Interviewer: The target is a DUF732 domain-containing protein from Nocardia, possibly just one domain of it: EAPERPQPVPTEAVPPADTSGLSAKDKRFLDELAKQGITPSTPDIALSIGAYVCQGTAAGASDQDLMTFVNAMAGSDPSFDPSKMPVEKAGQIYITTARATYCQ

The starting design is an antibody Fv, numbered sequentially along each chain: VH: QVQLQQSGAELVKPGASVKLSCKASGYTSDSDIINWVRQRPEQGLEWIGWIALGKGKTQYNEKFKGKATLTTDTSSSTAYMQLSRLTSEDSAVYFCARIYFGINEFYWGQGTLVTVSA VL: DIVMTQSPATLSVTPGDRVSLSCRASQSIGMLLHWYQQKSHESPRLLIKYMFFLDSGIPSRFSGSGSGSDFTLSINSVEPEDVGVYYCQNTLQYPFTFGAGTKLELK

Co-folded model of the target and the binder:
């Protein structure tokens, strides 16, 4: 038997059609982050960082332009432990990993 | 301080086109994007699309494809929006804004009123 | 399109009240939600970016919270200058839709 997965919270009184869990792309991104030592407290935090990186990359942002907010978002994760990894390293892993997997 | 300065109000006839401008002052950046947003009278905000100032890449709300065309002039840090085949339903205030970017700055222009009247 | 549903449509308050404004996305948008304030005859102003990051110069009485598809803007002690319309915006998925707004007005 498998443990329960987090379910998307229904919106309003009428649930949207989206009742799915993570896509294959989402899972690949999360798996690759885990290999690099990043285990987000929820998938939503990591997927949000990934989407930010992809949108900034599409607009031509450099790593430096992205790092300020990526570091802030990564560091705000309750599971982030700065004694195990500097936030700047986590931010760079997020950027590099997102570009290699989540942004296609 | 960084500001977005929009062109002045437009009064035009149905069927016409108008080109609105949004000039960024204070700096230029390849990563800056300029969003365009419509607010019709007594209504909320509608996202039209964005354009990257440096490279001119665009994204459009499908609702506005064919109505709005976004361009840039990199040398003057100016974004433009051309609105085509105007009808009275296009009468609105049109804002430009930095809503998303890799640099942590978000600003709105003052808006340009477009009135389409016979 | 992601539908952003704001409630209530209008909120009448007295200065000093603690208030909460709701924004609900039709599907999860993670942290990619912005909150804006628009005062009468003005451009919108960013209040909170990416769900809970307060923009520079915004008073600390404003705060944001949420979980993927349910978001809250809180004002812990309303001031008279807070009158206006508050909008949330999805920035995860195109088109970057706004909610219809919550009008905050003084009683």
């Amino acid at each position: 038997e498998a443990p329960e997965r987090p379910q998307p919270v229904p919106t309003e009184a009428v649930p949207p059609a989206d009742t799915s869990g993570l896509s294959a792309k989402d899972k690949r991104f999360l798996d690759e982050l885990a290999k690099q030592g990043i285990t987000p407290s929820t998938p939503d935090i990591a997927l949000s960082i990934g989407a930010y990186v992809c949108q900034g990359t599409a607009a031509g942002a450099s790593d430096q332009d992205l790092m300020t907010f990526v570091n802030a978002m990564a560091g705000s994760d309750p599971s982030f432990d700065p004694s195990k990894m500097p936030v700047e390293k986590a931010g760079q892993i997020y950027i590099t990993t997102a570009r290699a997997t989540y942004c296609q | 301080q960084v500001q977005l300065q929009q062109s002045g109000a437009e009064l035009v006839k149905p069927g016409a086109s108008v080109k609105l401008s949004c000039k960024a002052s204070g700096y230029t950046s390849d990563s800056d994007i300029i969003n365009w947003v419509r607010q019709r009278p007594e209504q909320g905000l509608e996202w039209i699309g964005w354009i990257a100032l440096g490279k001119g890449k665009t994204q459009y709300n499908e609702k506005f494809k064919g109505k709005a065309t976004l361009t840039t002039d990199t040398s003057s840090s100016t974004a433009y929006m051309q609105l085509s085949r105007l009808t009275s339903e296009d009468s609105a205030v049109y804002f430009c804004a930095r809503i998303y970017f890799g640099i942590n700055e978000f600003y709105w222009g003052q808006g340009t009123l477009v009135t389409v009247s016979a | 399109d992601i539908v952003m549903t704001q409630s209530p449509a209008t909120l009448s308050v007295t200065p000093g009240d603690r208030v909460s404004l709701s924004c609900r996305a039709s599907q999860s948008i993670g942290m990619l939600l912005h909150w804006y304030q628009q005062k009468s005859h003005e451009s919108p102003r960013l209040l909170i970016k990416y769900m809970f990051f307060l923009d520079s110069g915004i008073p600390s009485r404003f705060s944001g919270s949420g979980s993927g598809s349910d978001f809250t803007l809180s004002i812990n002690s309303v001031e008279p200058e807070d009158v206006g319309v508050y909008y949330c915006q999805n920035t995860l998925q195109y088109p970057f839709t706004f909610g219809a707004g919550t009008k905050l007005e003084l009683k």

How does it sit?

Designer: It lies across two target helices and the turn between them. Light-chain M31, L32, Y50, F52 and F53 cover a largely nonpolar surface that includes the target's A51, Y52, F69 and M73, while the backbones of light-chain T91 and L92 hydrogen-bond to Q55. The heavy chain reaches the target's A59, A61, D65 and F69. All structures and binding changes here are computed predictions, not laboratory measurements.

Interviewer: Take heavy-chain K to N at position 55. Is that a tighter or a looser binder than the start?

Designer: Tighter, by prediction. In CDR-H2, K55 only grazes the target's G60, whereas the shorter N55 hydrogen-bonds to the backbone of A59. That bond plausibly outweighs the loss of heavy-chain W50's contact with A59. This design becomes the baseline.

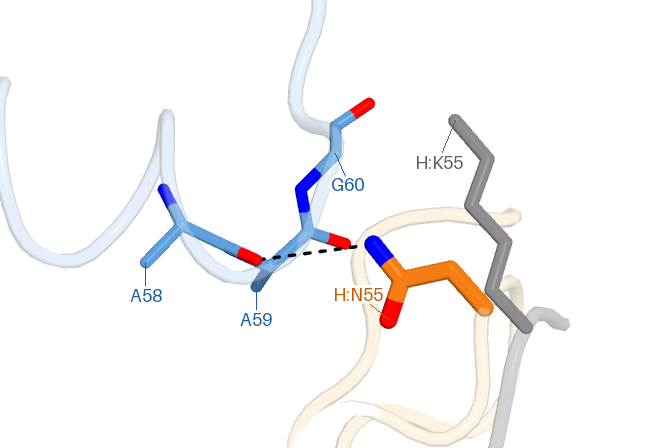
Heavy-chain K to N at position 55 near the target's A58, A59 and G60, with the old side chain gray, the new one orange and target residues blue. Throughout, dashed lines are the polar contacts of just the one model drawn; the text counts only contacts that most of the models share.

Interviewer: Is light-chain F to H at position 52 an improvement or a regression?

Designer: Neither; it is predicted to perform on par, so the baseline stays. F52 in CDR-L2 rests against the target's S76, and the smaller, more polar H52 hardly reaches it. That contact seems to count for little.

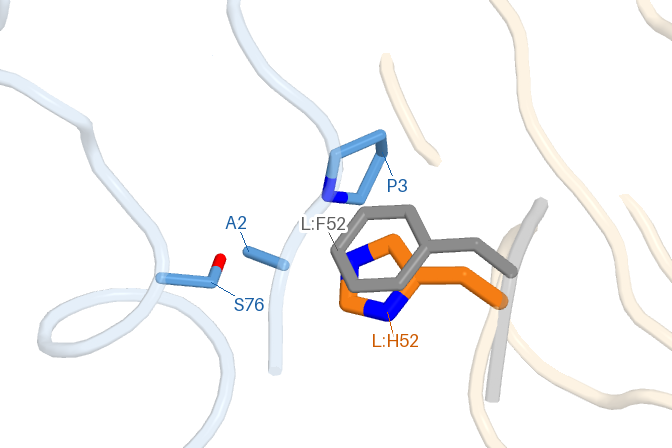
Light-chain F to H at position 52, with the target's A2, P3 and S76.

Interviewer: How does light-chain T to R at position 91 stack up against the baseline?

Designer: Roughly level in the model, and it isn't kept. This CDR-L3 residue bonds to the target's Q55 through its backbone, which R does just as T does.

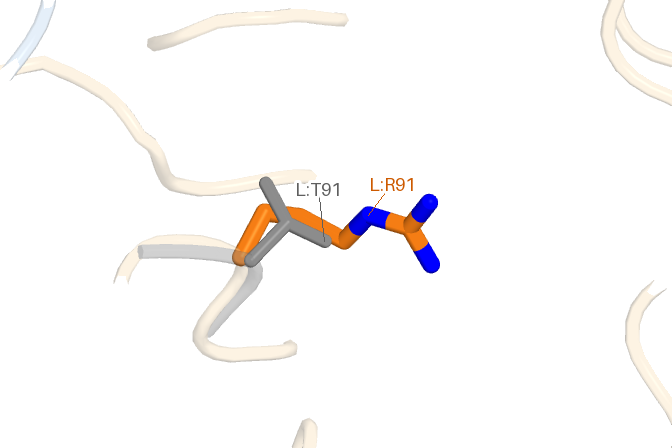
Light-chain T to R at position 91, with the old binder overlaid on the new pose and no target residue near enough to draw.

Interviewer: What about heavy-chain N to S at position 55 with light-chain G to D at position 30: tighter or looser?

Designer: Much looser, as predicted, so both are dropped. The model cannot place the antibody reliably, leaving no new contacts to read. S55 may be too short for N55's bond to the target's A59. In CDR-L1, G30 skims the target's D44 and S48, so D30 could put like charges together. Either edit might be responsible.

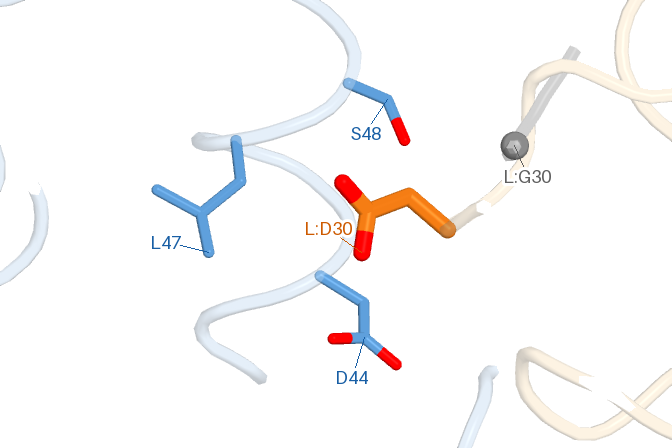
Light-chain G to D at position 30, with the target's D44, L47 and S48.

Interviewer: Do light-chain S to F at position 28 and L to Y at position 32 make an improvement or a regression?

Designer: A large predicted regression, again without a trustworthy pose, and neither is kept. F28 cannot make the side-chain hydrogen bond that S28 offers the target's D44. L32 sits against the target's S48, where a bulky ring might not fit. Both explanations are inferences.

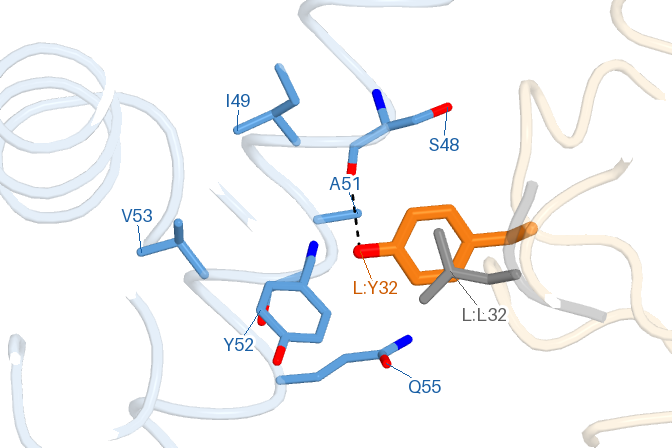
Light-chain L to Y at position 32, with the target's S48, A51, Y52 and Q55.

Interviewer: Where does a design with heavy-chain F to Y at position 101 and light-chain L to M at position 32 stand?

Designer: Ahead of the baseline on predicted binding, and both edits carry forward. Y101 in CDR-H3 keeps the ring's contacts with the target's Y52, Q55, G56 and L66. The flexible M32 touches A51 as well as S48, perhaps following the helix surface more closely than the branched L32. This comparison alone cannot divide the credit.

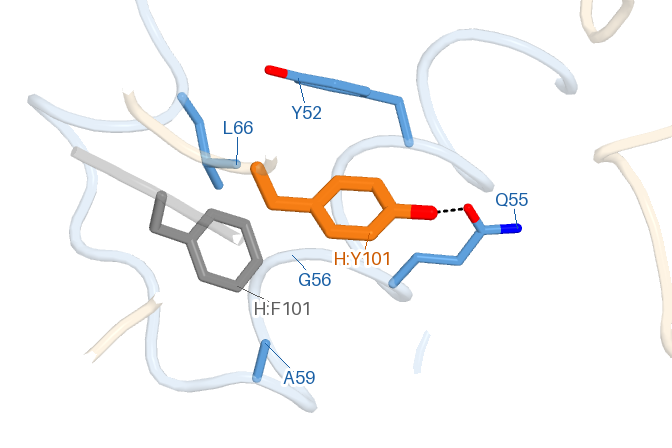
Heavy-chain F to Y at position 101, with the target's Y52, Q55, G56, A59 and L66.

Interviewer: Does heavy-chain S to T at position 31 tighten or loosen binding?

Designer: Neither; predicted affinity matches the baseline, which stays. S31 in CDR-H1 lies against the target's A61, and T31 touches D65 too. The extra methyl group seems to fit without adding much.

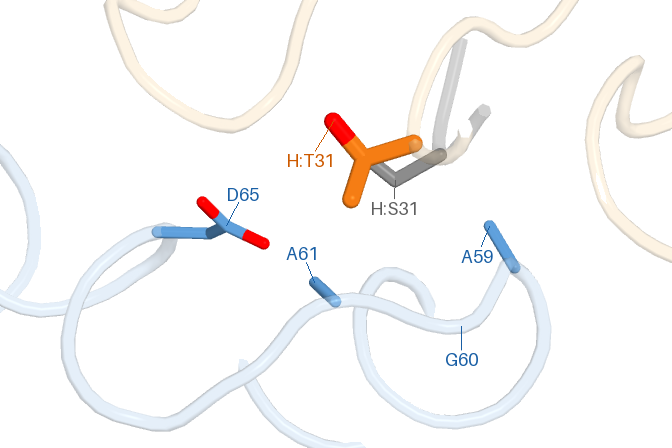
Heavy-chain S to T at position 31, with the target's A59, G60, A61 and D65.

Interviewer: Take light-chain M to N at position 32 with K to W at position 49. Improvement or regression?

Designer: A large regression in the prediction, so both are discarded. N32 gains a hydrogen bond to the target's S48 but gives up M32's contact with A51. In the framework, W49 presses on the target's F69, which K49 only brushes. The pose moves, and light-chain S28 loses its bond to D44. Lost nonpolar packing or crowding by the large ring could each outweigh the new contacts.

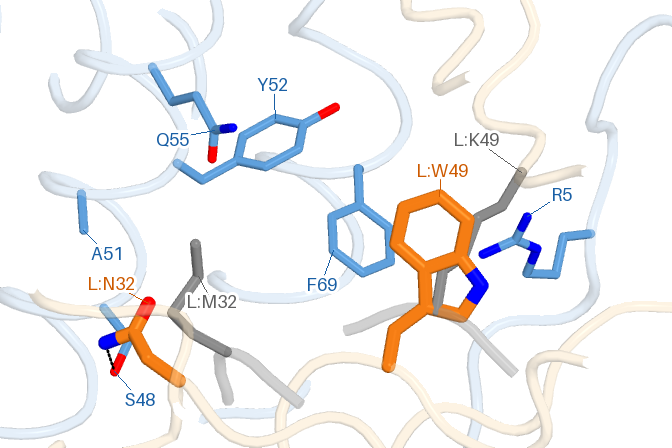
Light-chain M to N at position 32 and K to W at position 49, with the target's S48, A51, Y52 and F69.

Interviewer: How does light-chain M to F at position 31 compare?

Designer: It falls behind in the model and isn't kept. F31 retains M31's backbone bond to the target's S48 and its packing on S48 and M73, and adds I45 and I49. But the antibody shifts: light-chain M32 picks up the target's Y52 while light-chain F52 leaves S76. The rigid ring may fit only by displacing its neighbors.

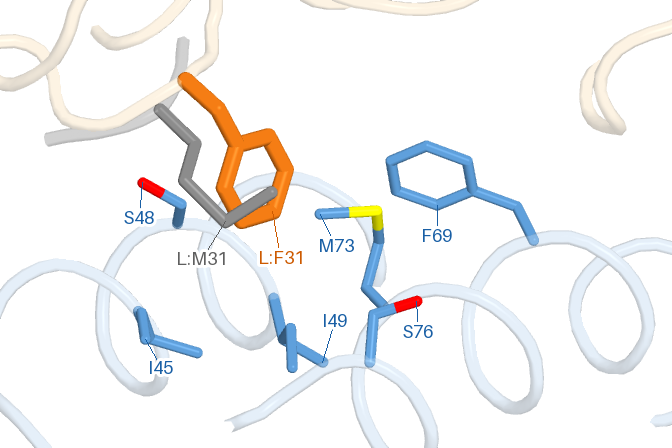
Light-chain M to F at position 31, with the target's I45, S48, I49 and M73.

Interviewer: Is light-chain F to V at position 96 tighter or looser?

Designer: It is expected to be far looser, so F96 stays. This CDR-L3 ring only just reaches the target's Q55, and V96 makes no consistent contact. So small a loss doesn't explain the result. The ring may support the loop or the pairing of the two antibody chains.

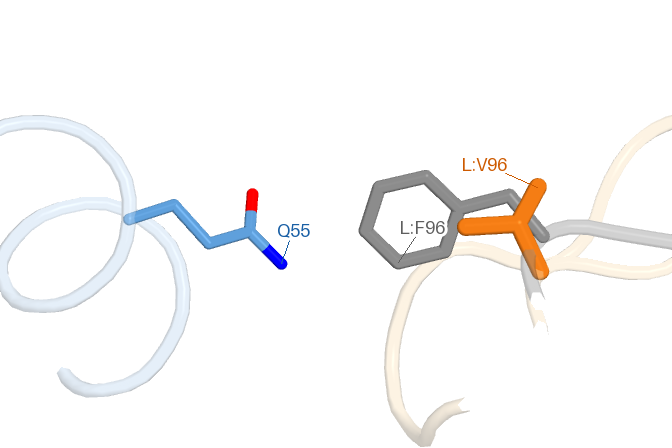
Light-chain F to V at position 96, with the target's Q55.

Interviewer: Are light-chain L to F at position 54 and T to W at position 91 an improvement or a regression?

Designer: Neither; the pair is modelled as on par and is set aside. Unlike L54, F54 in CDR-L2 engages the target's N-terminal stretch, with a backbone bond to R5 and packing on R5, Q7 and P8. W91 keeps the backbone bond to the target's Q55 and adds another hydrogen bond to it. As the pose shifts, light-chain F52 gains I45 and M73, and light-chain S67 bonds to D44. However, light-chain S28 loses D44, and M31 loses its packing on S48 and M73. Gains and losses appear to cancel.

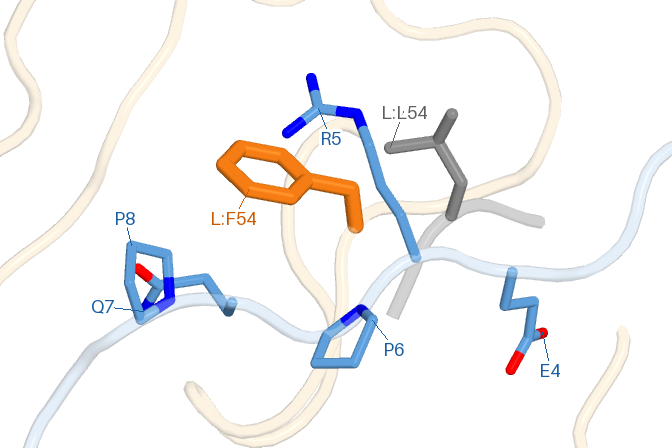
Light-chain L to F at position 54, with the target's E4, R5, P6, Q7 and P8.

Interviewer: How does light-chain M to L at position 31 stack up?

Designer: Roughly level by prediction, so M31 remains. L31 has the same backbone bond to the target's S48 and the same packing on S48 and M73, and light-chain M32 gains Y52. A medium aliphatic side chain seems to suit this spot better than a ring.

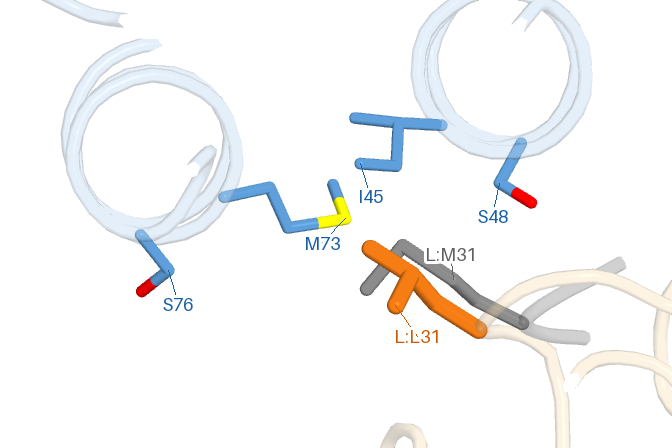
Light-chain M to L at position 31, with the target's I45, S48, M73 and S76.

Interviewer: Is a design with light-chain F to W at position 52 and F to L at position 53 tighter or looser?

Designer: Looser, the model predicts, and it is dropped. W52 trades the target's S76 for P6. F53 spans the target's F69, A72 and M73, while L53 reaches only F69. Since position 52 tolerates H, I suspect the reduced coverage at 53, though the edits aren't separated.

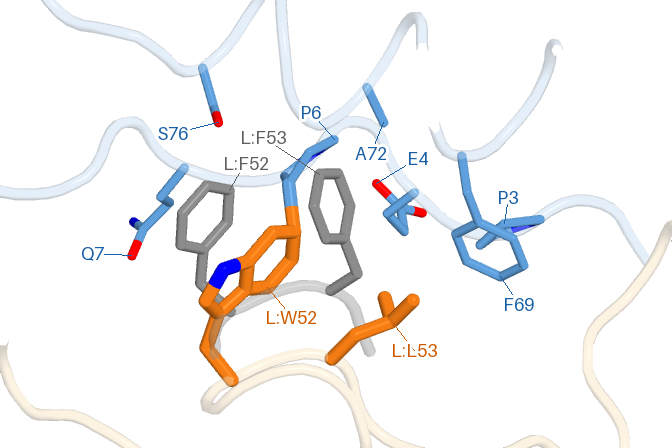
Light-chain F to W at position 52 and F to L at position 53, with the target's P6, F69, A72 and S76.

Interviewer: Is reverting heavy-chain Y to F at position 101 an improvement or a regression?

Designer: A predicted regression, so Y101 stays. F101 still packs on the target's Y52, G56 and L66 but loses Q55. Heavy-chain N55 regaining its bond to A59 and light-chain M32 reaching Y52 don't compensate. This isolates a benefit from the tyrosine, although no hydrogen bond from its hydroxyl appears to explain it.

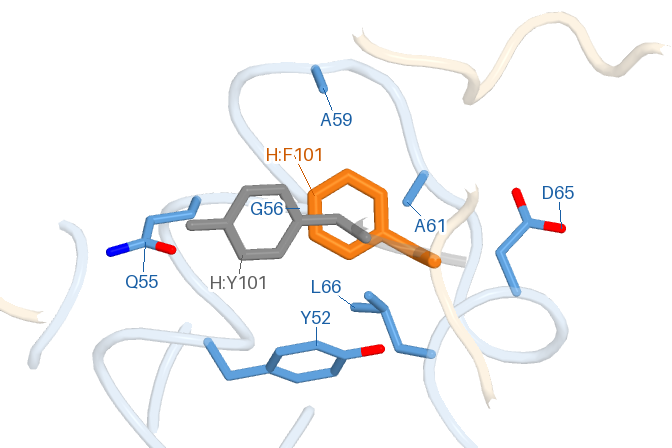
Heavy-chain Y to F at position 101, with the target's Y52, Q55, G56 and L66.

Interviewer: How do light-chain G to L at position 30 and T to V at position 91 fare against the baseline?

Designer: They come out far ahead in the prediction and form the new baseline. G30 has no side chain, whereas L30 packs against the target's D44, L47 and S48. V91 keeps the backbone bond to Q55. The pose adjusts, with light-chain F53 gaining S76, S28 losing its bond to D44, and M31 losing its packing on S48 and M73. Covering that stretch of helix is the likelier source of the gain, but V91 may contribute.

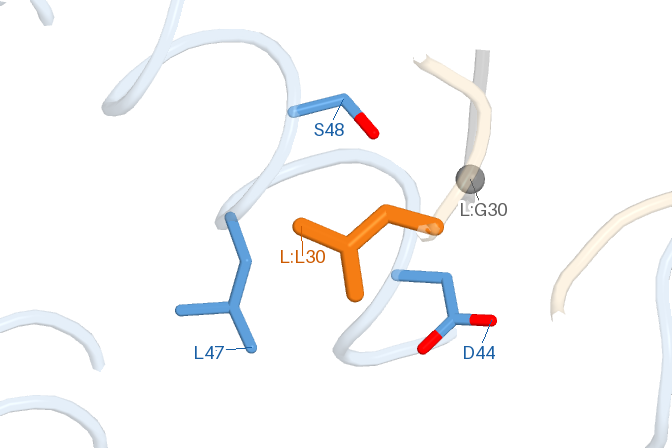
Light-chain G to L at position 30, with the target's D44, L47 and S48.

Interviewer: Do heavy-chain I to W at position 99 and light-chain L to F at position 92 make it tighter or looser?

Designer: Neither; computed affinity is about the same, and the baseline holds. In CDR-H3, I99 has no lasting target contact, and W99 only grazes the target's Y52. F92 keeps L92's backbone bond to Q55 and adds packing on A51. The extra bulk seems to bring little.

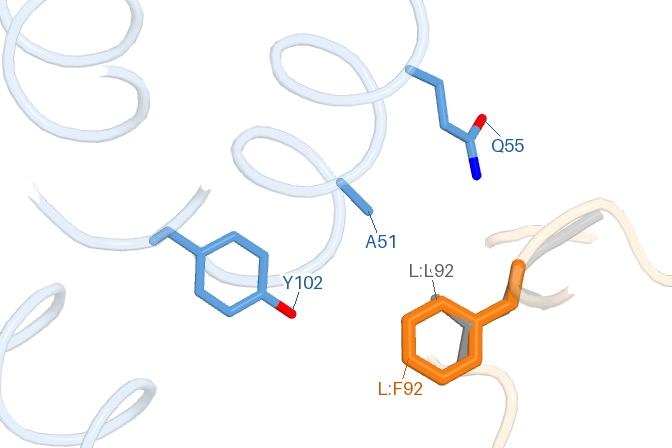
Light-chain L to F at position 92, with the target's A51, Q55 and Y102.

Interviewer: Which design is best overall?

Designer: The one with heavy-chain N55 and Y101 and light-chain L30, M32 and V91. It has a confidently modelled interface and is predicted to bind far better than the start. Its sequence is: VH: QVQLQQSGAELVKPGASVKLSCKASGYTSDSDIINWVRQRPEQGLEWIGWIALGNGKTQYNEKFKGKATLTTDTSSSTAYMQLSRLTSEDSAVYFCARIYYGINEFYWGQGTLVTVSA VL: DIVMTQSPATLSVTPGDRVSLSCRASQSILMMLHWYQQKSHESPRLLIKYMFFLDSGIPSRFSGSGSGSDFTLSINSVEPEDVGVYYCQNVLQYPFTFGAGTKLELK

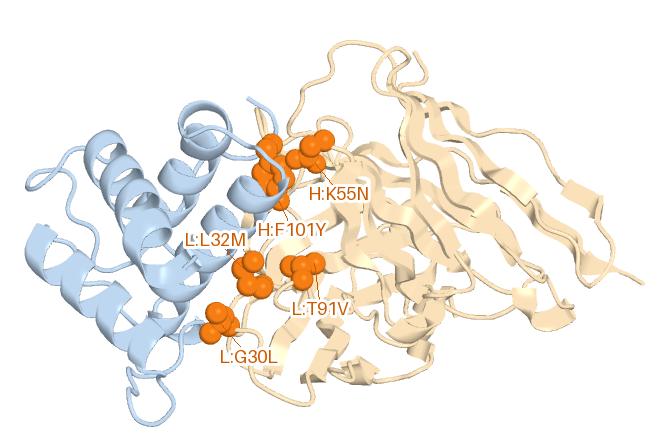
The whole final complex, with the target pale blue, the binder pale orange and side chains that differ from the start as orange spheres.

Interviewer: So what does this target want from a binder?

Designer: The predictions favor nonpolar coverage of both helices. On the first, that means aliphatic light-chain residues: L30 against the target's D44, L47 and S48, M or L at 31, and M32 against S48 and A51. Aromatic residues carry the center and the second helix, with heavy-chain Y101 on the target's Y52, G56, A61 and L66, light-chain Y50 on Y52 and F69, and light-chain F53 on F69, A72, M73 and S76.

Light-chain positions 91 and 92 hold the target's Q55 through their backbones and seem to accept varied side chains. At the turn, small polar residues suit heavy-chain position 31, and N is favored over K at 55, though its bond to A59 doesn't persist in every model.

The predictions argue against F at light-chain position 31, shrinking light-chain F96 and removing the hydroxyl of heavy-chain Y101. Light-chain D30, F28, Y32, N32, W49, W52 and L53 are also suspect, but each appears only in a paired edit. Extra contacts alone are a poor guide, especially when the pose moves and gives up others.